Substitutions in a minibinder against a Chitinimonas antitoxin

The target is a type II RES/Xre toxin-antitoxin system antitoxin from Chitinimonas, or possibly one domain of it.

Target sequence: MTAVLKRRAPAARQSAKPLLVQPAAVTAFANTPLSFVNEGAASQIAHIRRGISPAAVTVLADHLDMSRDALVKAVGLASSTVKARRTADKPLSTVETERLARVARVVIRAAQVFEDNAAALAWVKRPNRSLGGEMPLALLDTDAGIELVLDTLGRIENGITA

Starting binder sequence: MSSLSSEERERLLRRFPRFVRRLMAELLRNAEQGDEESDRLVRLFDDNMTDDFFEELFEEFARVVMENPDISDDELIEYFVRLLA

Folding the sequences together gives this model.
């Protein structure tokens, strides 16, 4: 305990100086097939029902620093099915589109909570005992799963209160 | 530790959640870089998302801030990383 107080002078801890990374709340995923996640409910419903470009997989994978296959597997989608949509130049299904929209929503929320993109990305990819040992990305296949993930982020945001 | 006025406690309770979020963000970034102690500490938070744990954390936070009124959040984070290590 007292050792930290004796270290009042700035330590040369370069890795501990993250830049303030502002969440791009209204501009998150702007100019991508996922831009609709920032729009009103009617627009979101329409985009999800119609399906969006398979390029959305690349957008999220790049954002998360994951391969496309790793992302698709992590969120519980069938890799061969998603690859077939890309090859055929067809929209993602309703289920696939909603799954990616859930991913985008959770990523945006985590970035807002941590005020740190690197921390948010690490958190969504990391197994978590409070989530039953699953990574947050793996829980987005059900309504209960996404609610649990968002509730956990809310607890972190508020600190002491549940 | 000396008694806190209701007003002092309320101010500390408003600051505390942002401090916790920033502490967790630091640990998450360091764990991603391969720091094993940071990885252990993230798991400590994950395993102890309880009122008792956060109350203990808050009590130490309050003590340090009251004894060091000008302490920055960065200095507090460094202190708590060391304390919990």
């Amino acid at each position: 305990m007292t050792a930290v107080l004796k270290r009042r002078a700035p330590a040369a801890r370069q890795s501990a100086k993250p830049l303030l990374v502002q969440p791009a709340a209204v501009t998150a995923f702007a100019n991508t097939p996922l831009s609709f996640v920032n729009e009103g409910a009617a627009s979101q419903i329409a985009h999800i029902r119609r399906g969006i470009s398979p390029a959305a997989v690349t957008v999220l994978a790049d954002h998360l620093d994951m391969s496309r296959d790793a992302l698709v597997k992590a969120v519980g989608l069938a890799s061969s099915t998603v690859k077939a949509r890309r090859t055929a130049d067809k929209p993602l299904s309703t289920v696939e589109t909603e799954r990616l929209a859930r991913v985008a929503r959770v990523v945006i929320r985590a970035a807002q909570v941590f005020e740190d993109n690197a921390a948010a990305l690490a958190w969504v990819k990391r197994p978590n005992r409070s989530l039953g040992g699953e990574m947050p990305l793996a829980l987005l296949d059900t309504d209960a799963g996404i609610e649990l993930v968002l509730d956990t982020l809310g607890r972190i945001e508020n600190g002491i209160t549940a | 530790m000396s008694s806190l006025s209701s007003e002092e406690r309320e101010r500390l309770l408003r600051r505390f959640p942002r401090f916790v979020r920033r502490l967790m963000a630091e640990l998450l970034r360091n764990a991603e870089q391969g720091d094993e102690e940071s990885d252990r500490l993230v798991r400590l938070f994950d395993d102890n998302m309880t009122d008792d744990f956060f109350e203990e954390l808050f009590e130490e936070f309050a003590r340090v801030v009251m004894e060091n009124p000008d302490i920055s959040d960065d200095e507090l984070i460094e202190y708590f990383v060391r304390l919990l290590a």

All structures and outcomes here are computed predictions, with no measured affinities behind them.

The first mutant has alanine in place of Arg29, in the binder's first helix, and it underperforms the starting sequence in silico. The arginine forms a salt bridge with the target's Asp116 and lies against Ala118 and Ala119. Alanine has neither the charge nor the reach to do this, and the binder shifts. Losing that charge pair and the packing around it probably accounts for the decline.

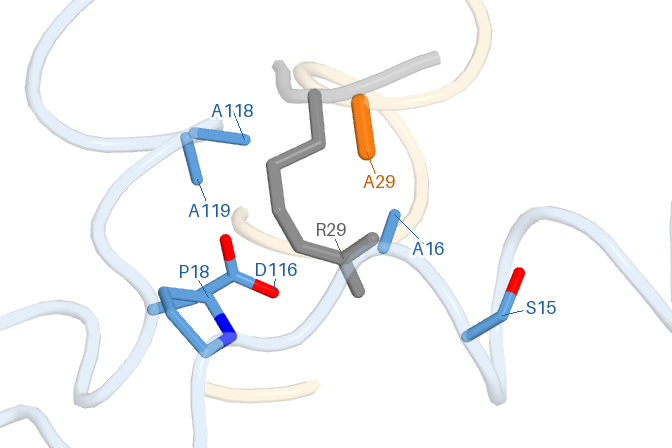
Alanine (orange) in place of the binder's Arg29 (gray), with target residues in blue, including Asp116, Ala118 and Ala119. Only one of the repeated predictions is pictured each time, with dashes for its possible hydrogen bonds; the text follows the consensus of the predictions, so the two can differ.

Tyrosine in place of Arg63, in the third helix, performs on a par with the parent sequence. Neither side chain holds a lasting contact with the target. The binder settles a little differently, trading some contacts elsewhere for others, and the substitution is not kept.

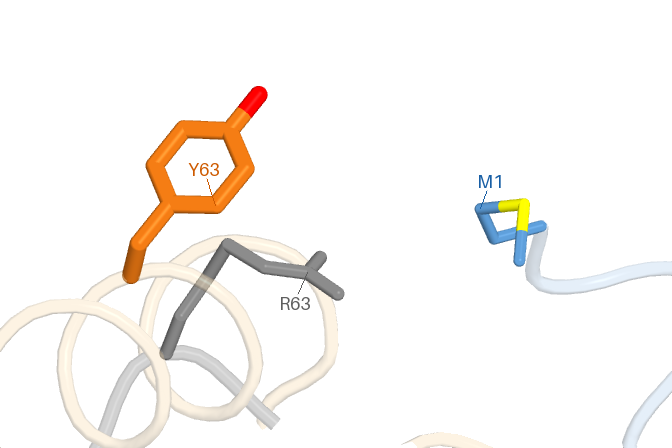
Tyrosine in place of binder Arg63, shown with the target's Met1.

With valine in place of Arg82, in the fourth helix, the mutant again matches the parent sequence. The arginine has no persistent partner in this model, whereas valine rests on the target's Pro10. As the binder moves, its Arg18 and Arg21 both lose their salt bridges to the target's Glu115, which suggests that those pairings are dispensable. Arg82 stays.

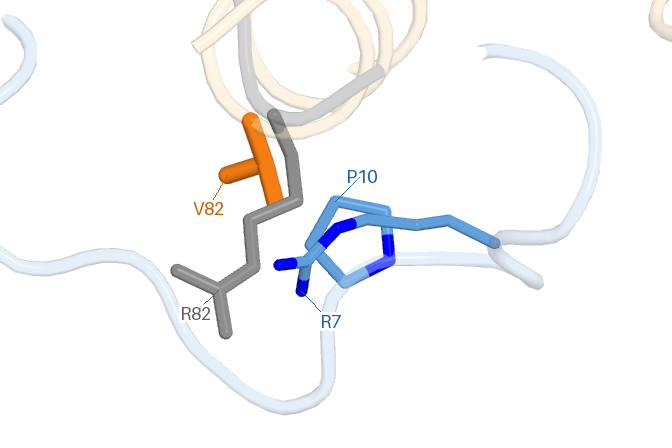
Valine in place of binder Arg82 near target Arg7 and Pro10, with the old binder laid onto the new pose.

Proline in place of Asp39, in the second helix, underperforms in silico. The aspartate engages the target's Arg126 through a salt bridge and a backbone hydrogen bond. Proline keeps no stable contact, and the binder changes position. Since proline both removes the charge and tends to distort a helix, either effect could be responsible.

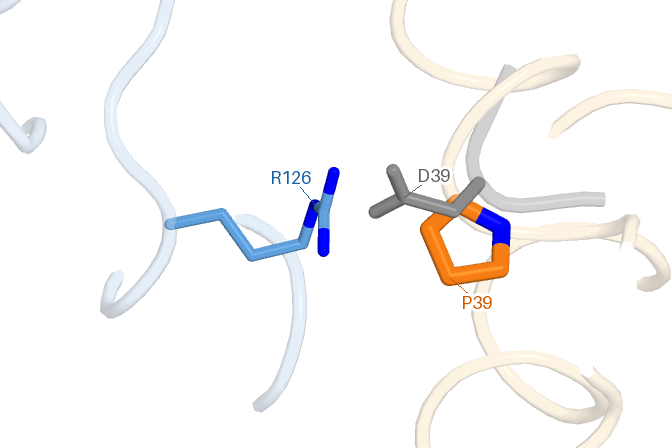
Proline in place of binder Asp39, beside the target's Arg126.

A mutant with glutamate in place of Arg29 underperforms the parent sequence. Glutamate still packs against the target's Ala118 and Ala119, but it brings a negative charge up to Asp116, where the arginine offered a positive one. Both alanine and glutamate give up the salt bridge, and keeping some packing does not rescue this mutant, so the charge pair looks like the valuable part of Arg29.

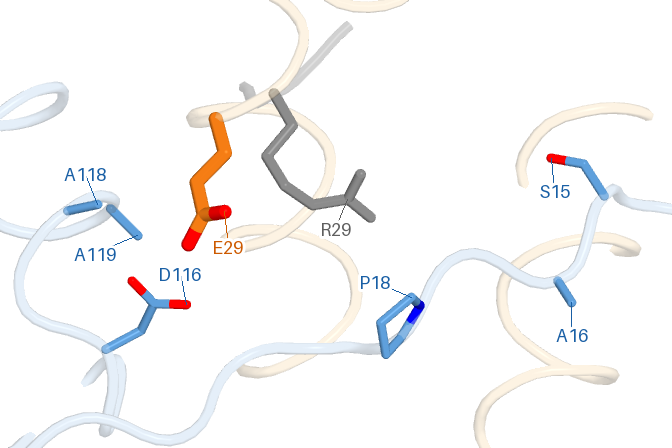
Glutamate in place of binder Arg29, with target residues including Asp116, Ala118 and Ala119.

Phenylalanine in place of Met49, in the loop between the second and third helices, outperforms the parent sequence in silico. Methionine only grazes the target's Ser130, Arg155 and Ile156. The ring sits firmly against these and also reaches Thr152 and Ile160. A broad, rigid, nonpolar side chain seems to fill this patch better than a slender, flexible one, even though the accompanying shift costs the binder's Asp39 and Asp46 their backbone hydrogen bonds to the target. This mutant becomes the parent sequence.

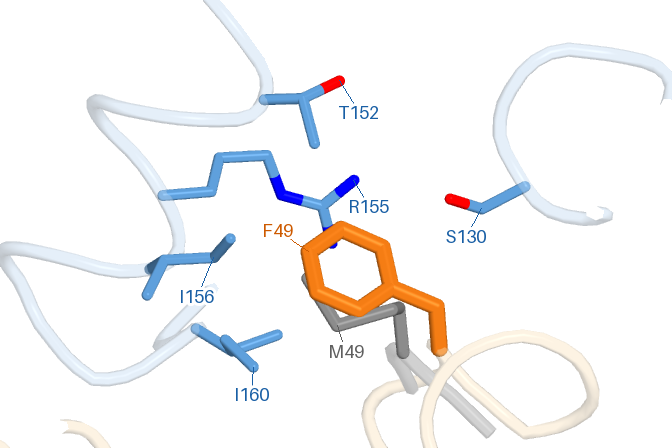
Phenylalanine in place of binder Met49, among target Ser130, Thr152, Arg155, Ile156 and Ile160.

Phenylalanine in place of Leu28, in the first helix, underperforms the new parent sequence by a wide margin. Leucine nestles against the target's Phe114, Ala119, Ala122 and Trp123. The ring keeps the alanines and the tryptophan, but loses Phe114 and meets Arg126 instead. The likely reading is that this hydrophobic site suits the shape of leucine, and a larger, flat side chain cannot sit in it the same way.

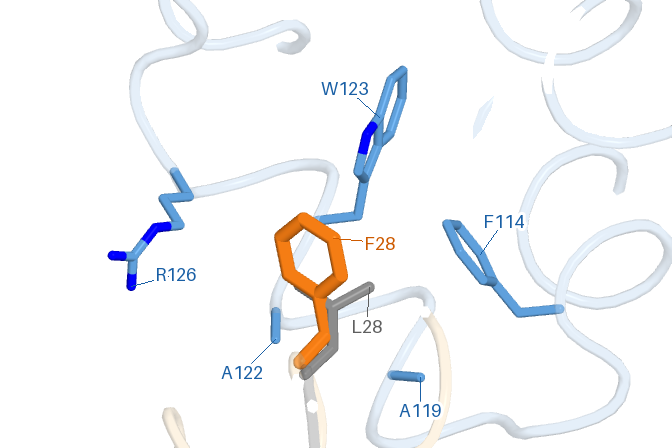
Phenylalanine in place of binder Leu28 near target Phe114, Ala119, Ala122, Trp123 and Arg126, with the old binder overlaid on the new pose.

The mutant carrying isoleucine in place of Phe54, in the third helix, also underperforms. Phenylalanine packs against the target's Ile160, while the shorter, branched isoleucine merely brushes Gly159. The binder shifts, and its Phe49 comes away from the target's Ser130. The ring at position 54 may therefore both cover Ile160 and help seat the nearby loop.

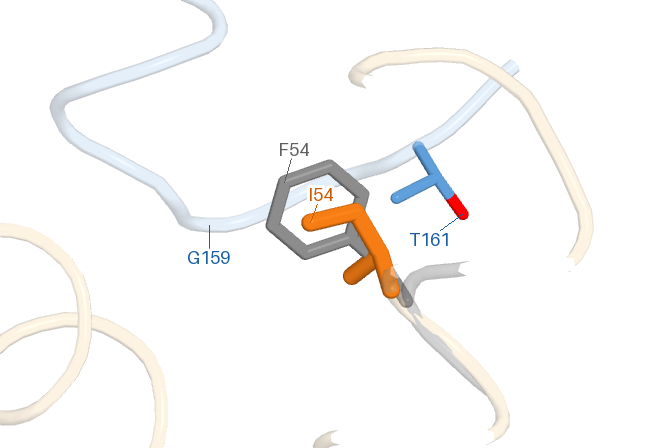
Isoleucine in place of binder Phe54 near target Gly159 and Thr161, with the old binder overlaid on the new pose.

Asparagine in place of Asp47, in the second helix, is level with the parent sequence in silico. The aspartate makes a salt bridge with the target's Arg129, and the neutral amide simply lies against that arginine. This charge pair apparently adds little, as is common for salt bridges exposed to water. Asp47 is retained.

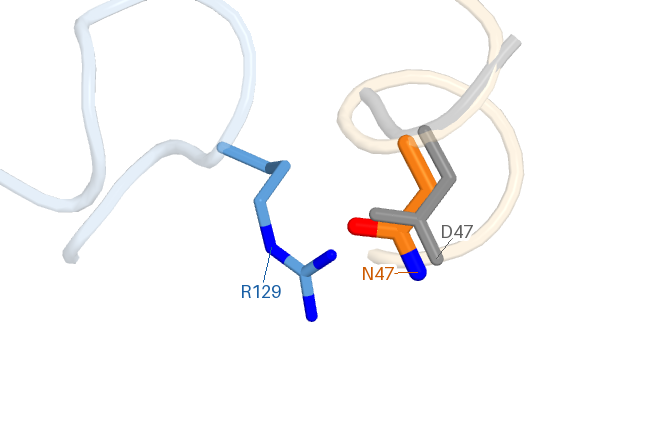
Asparagine in place of binder Asp47, next to the target's Arg129.

Next door, histidine in place of Asp46 makes no appreciable difference. Aspartate packs on the target's Asn128. Histidine keeps that contact and hydrogen bonds to the same residue, while its backbone bonds to the backbone of Ser130. The added bonds bring no net benefit, perhaps because they replace bonds to water, and the substitution is not carried forward.

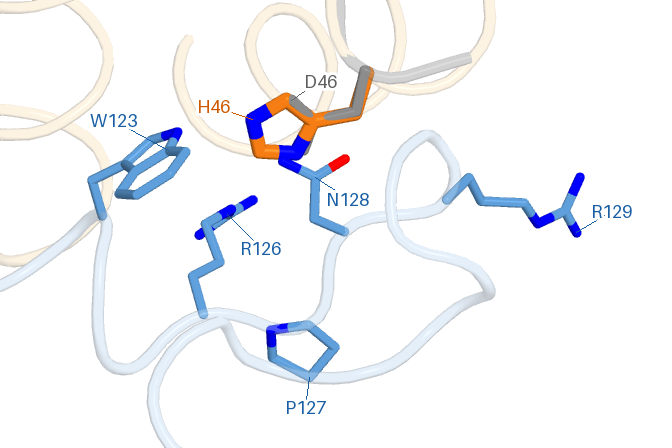
Histidine in place of binder Asp46 near target Trp123 and Arg126 through Arg129, with the old binder laid onto the new pose.

Glutamate in place of Asp47 performs much like the parent sequence, which remains unchanged. The longer side chain keeps the negative charge, but packs against the target's Arg129 without forming the salt bridge. Together with the asparagine mutant, this suggests that the position tolerates different polar residues.

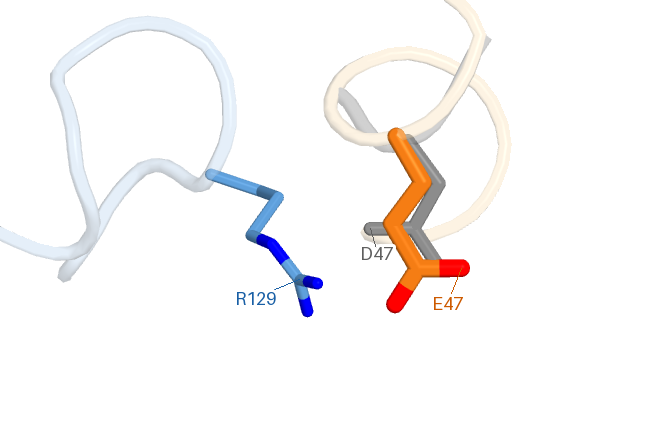
Glutamate in place of binder Asp47 beside target Arg129, with the old binder laid onto the new pose.

With leucine in place of Phe49, the mutant underperforms in silico. The ring's packing against the target's Ser130, Thr152, Arg155, Ile156 and Ile160 disappears, leaving a backbone hydrogen bond to Arg155. The binder's Asp46 gains hydrogen bonds to the target, but these do not compensate. Methionine and leucine are both hydrophobic and both fall short of phenylalanine, so the size and flat face of the ring probably matter.

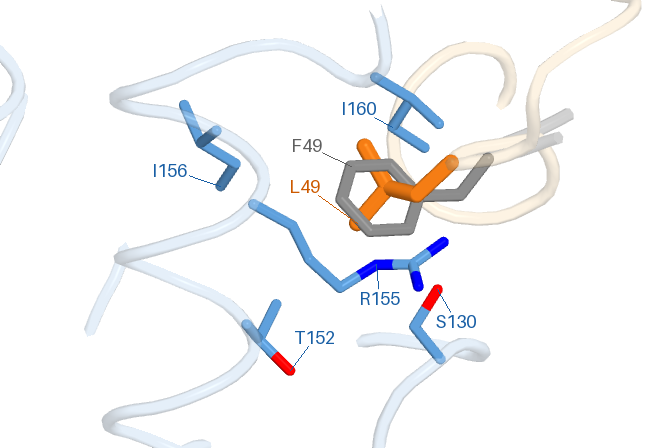
Leucine in place of binder Phe49 among target Ser130, Thr152, Arg155, Ile156 and Ile160, with the old binder overlaid on the new pose.

Asparagine in place of Ala25, in the first helix, underperforms severely. The alanine's methyl group fits against the target's Phe114 and Asp116. Asparagine hydrogen bonds to the backbone of Phe114 and touches Asp116 and Ala119, but the binder is displaced. One turn away, its Arg21 loses its packing on the target's Val113 and Ile156 and its hydrogen bond to the Glu157 backbone. There seems to be too little room here for the amide, and its new bond is a poor exchange for the disturbance.

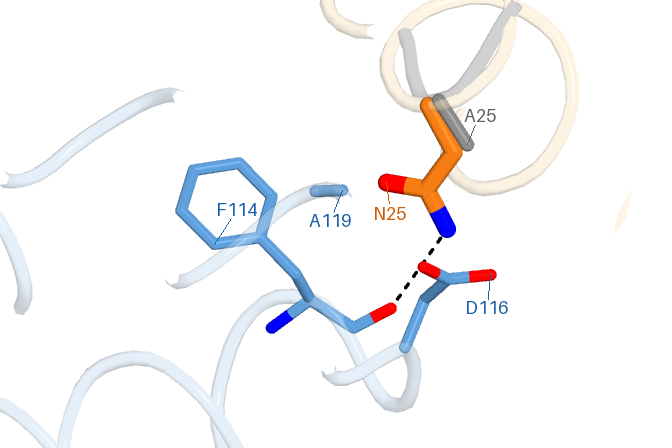
Asparagine in place of binder Ala25 near target Phe114, Asp116 and Ala119, with the old binder overlaid on the new pose.

Isoleucine in place of Val20, also in the first helix, outperforms the parent sequence in silico. Neither residue is in regular contact with the target, so the contacts do not explain the gain. The extra carbon might improve packing within the binder, but that is conjecture. Ile20 joins Phe49 in the parent sequence.

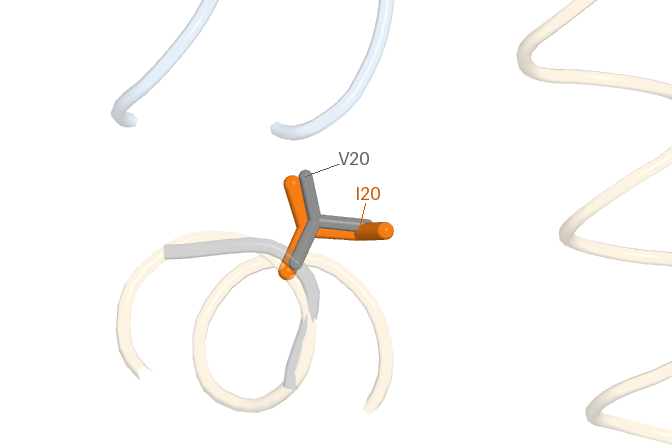
Isoleucine in place of binder Val20, with no target residue near enough to be drawn.

A mutant with arginine in place of Asp51, in the third helix, outperforms that parent sequence and replaces it. Aspartate makes only glancing contact with the target's Thr161. Arginine reaches Ile160 and Ala162 as well, though just as lightly, and the binder's Phe49 gains a backbone hydrogen bond to the target's Arg155. A positive charge may suit the carboxyl end of the modelled target chain, but no salt bridge appears, so the cause remains uncertain.

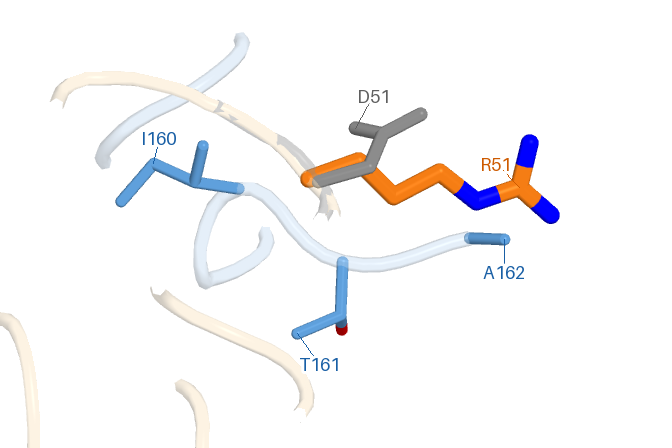
Arginine in place of binder Asp51 near target Ile160, Thr161 and Ala162, with the old binder laid onto the new pose.

Leucine in place of Phe54 underperforms in silico. Unlike isoleucine, it preserves the packing on the target's Ile160, and it adds Gly159. The binder nevertheless shifts, and its Phe49 loses the target's Ser130 and Thr152 along with the hydrogen bond to Arg155. Touching Ile160 is evidently not enough. Both aliphatic replacements loosen Phe49, which supports the idea that Phe54 helps hold that ring in position.

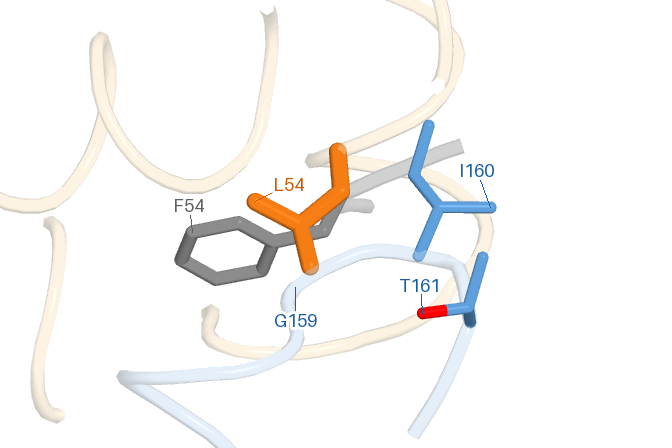
Leucine in place of binder Phe54, with target Gly159, Ile160 and Thr161.

The best design combines isoleucine in place of Val20, phenylalanine in place of Met49 and arginine in place of Asp51. It far outperforms the starting sequence in silico, and its interface is predicted with confidence.

Final binder sequence: MSSLSSEERERLLRRFPRFIRRLMAELLRNAEQGDEESDRLVRLFDDNFTRDFFEELFEEFARVVMENPDISDDELIEYFVRLLA

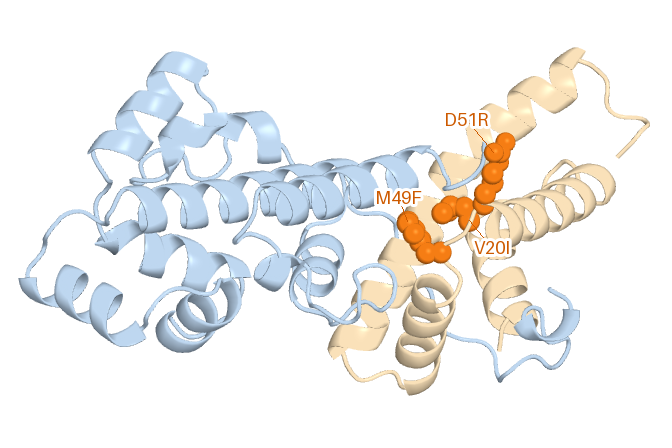
The final complex, with the target in pale blue, the binder in pale orange and the side chains that differ from the start as orange spheres.

For this target, the predictions favor a binder that fits two hydrophobic patches closely. Around the target's Phe114, Ala119 and Trp123, they favor leucine at binder position 28 and a small alanine at 25, with Arg21 alongside bonding to the target's backbone. Around the target's Ile156 and Ile160, they favor phenylalanine at binder positions 49 and 54. Among the charged residues, the clearest preference is for Arg29 opposite the target's Asp116, and Asp39 opposite the target's Arg126 is also worth keeping. Isoleucine at 20 and arginine at 51 are favored for less obvious reasons, while positions 46, 47, 63 and 82 tolerate the changes tried.

The predictions disfavor extra bulk at binder positions 25 and 28, aliphatic replacements for the rings at 49 and 54, loss or reversal of the charge at 29, and proline at 39. The contacts the final model makes with the target's N-terminal stretch are largely untested, and an added hydrogen bond should not be expected to make up for poorer packing in either hydrophobic patch.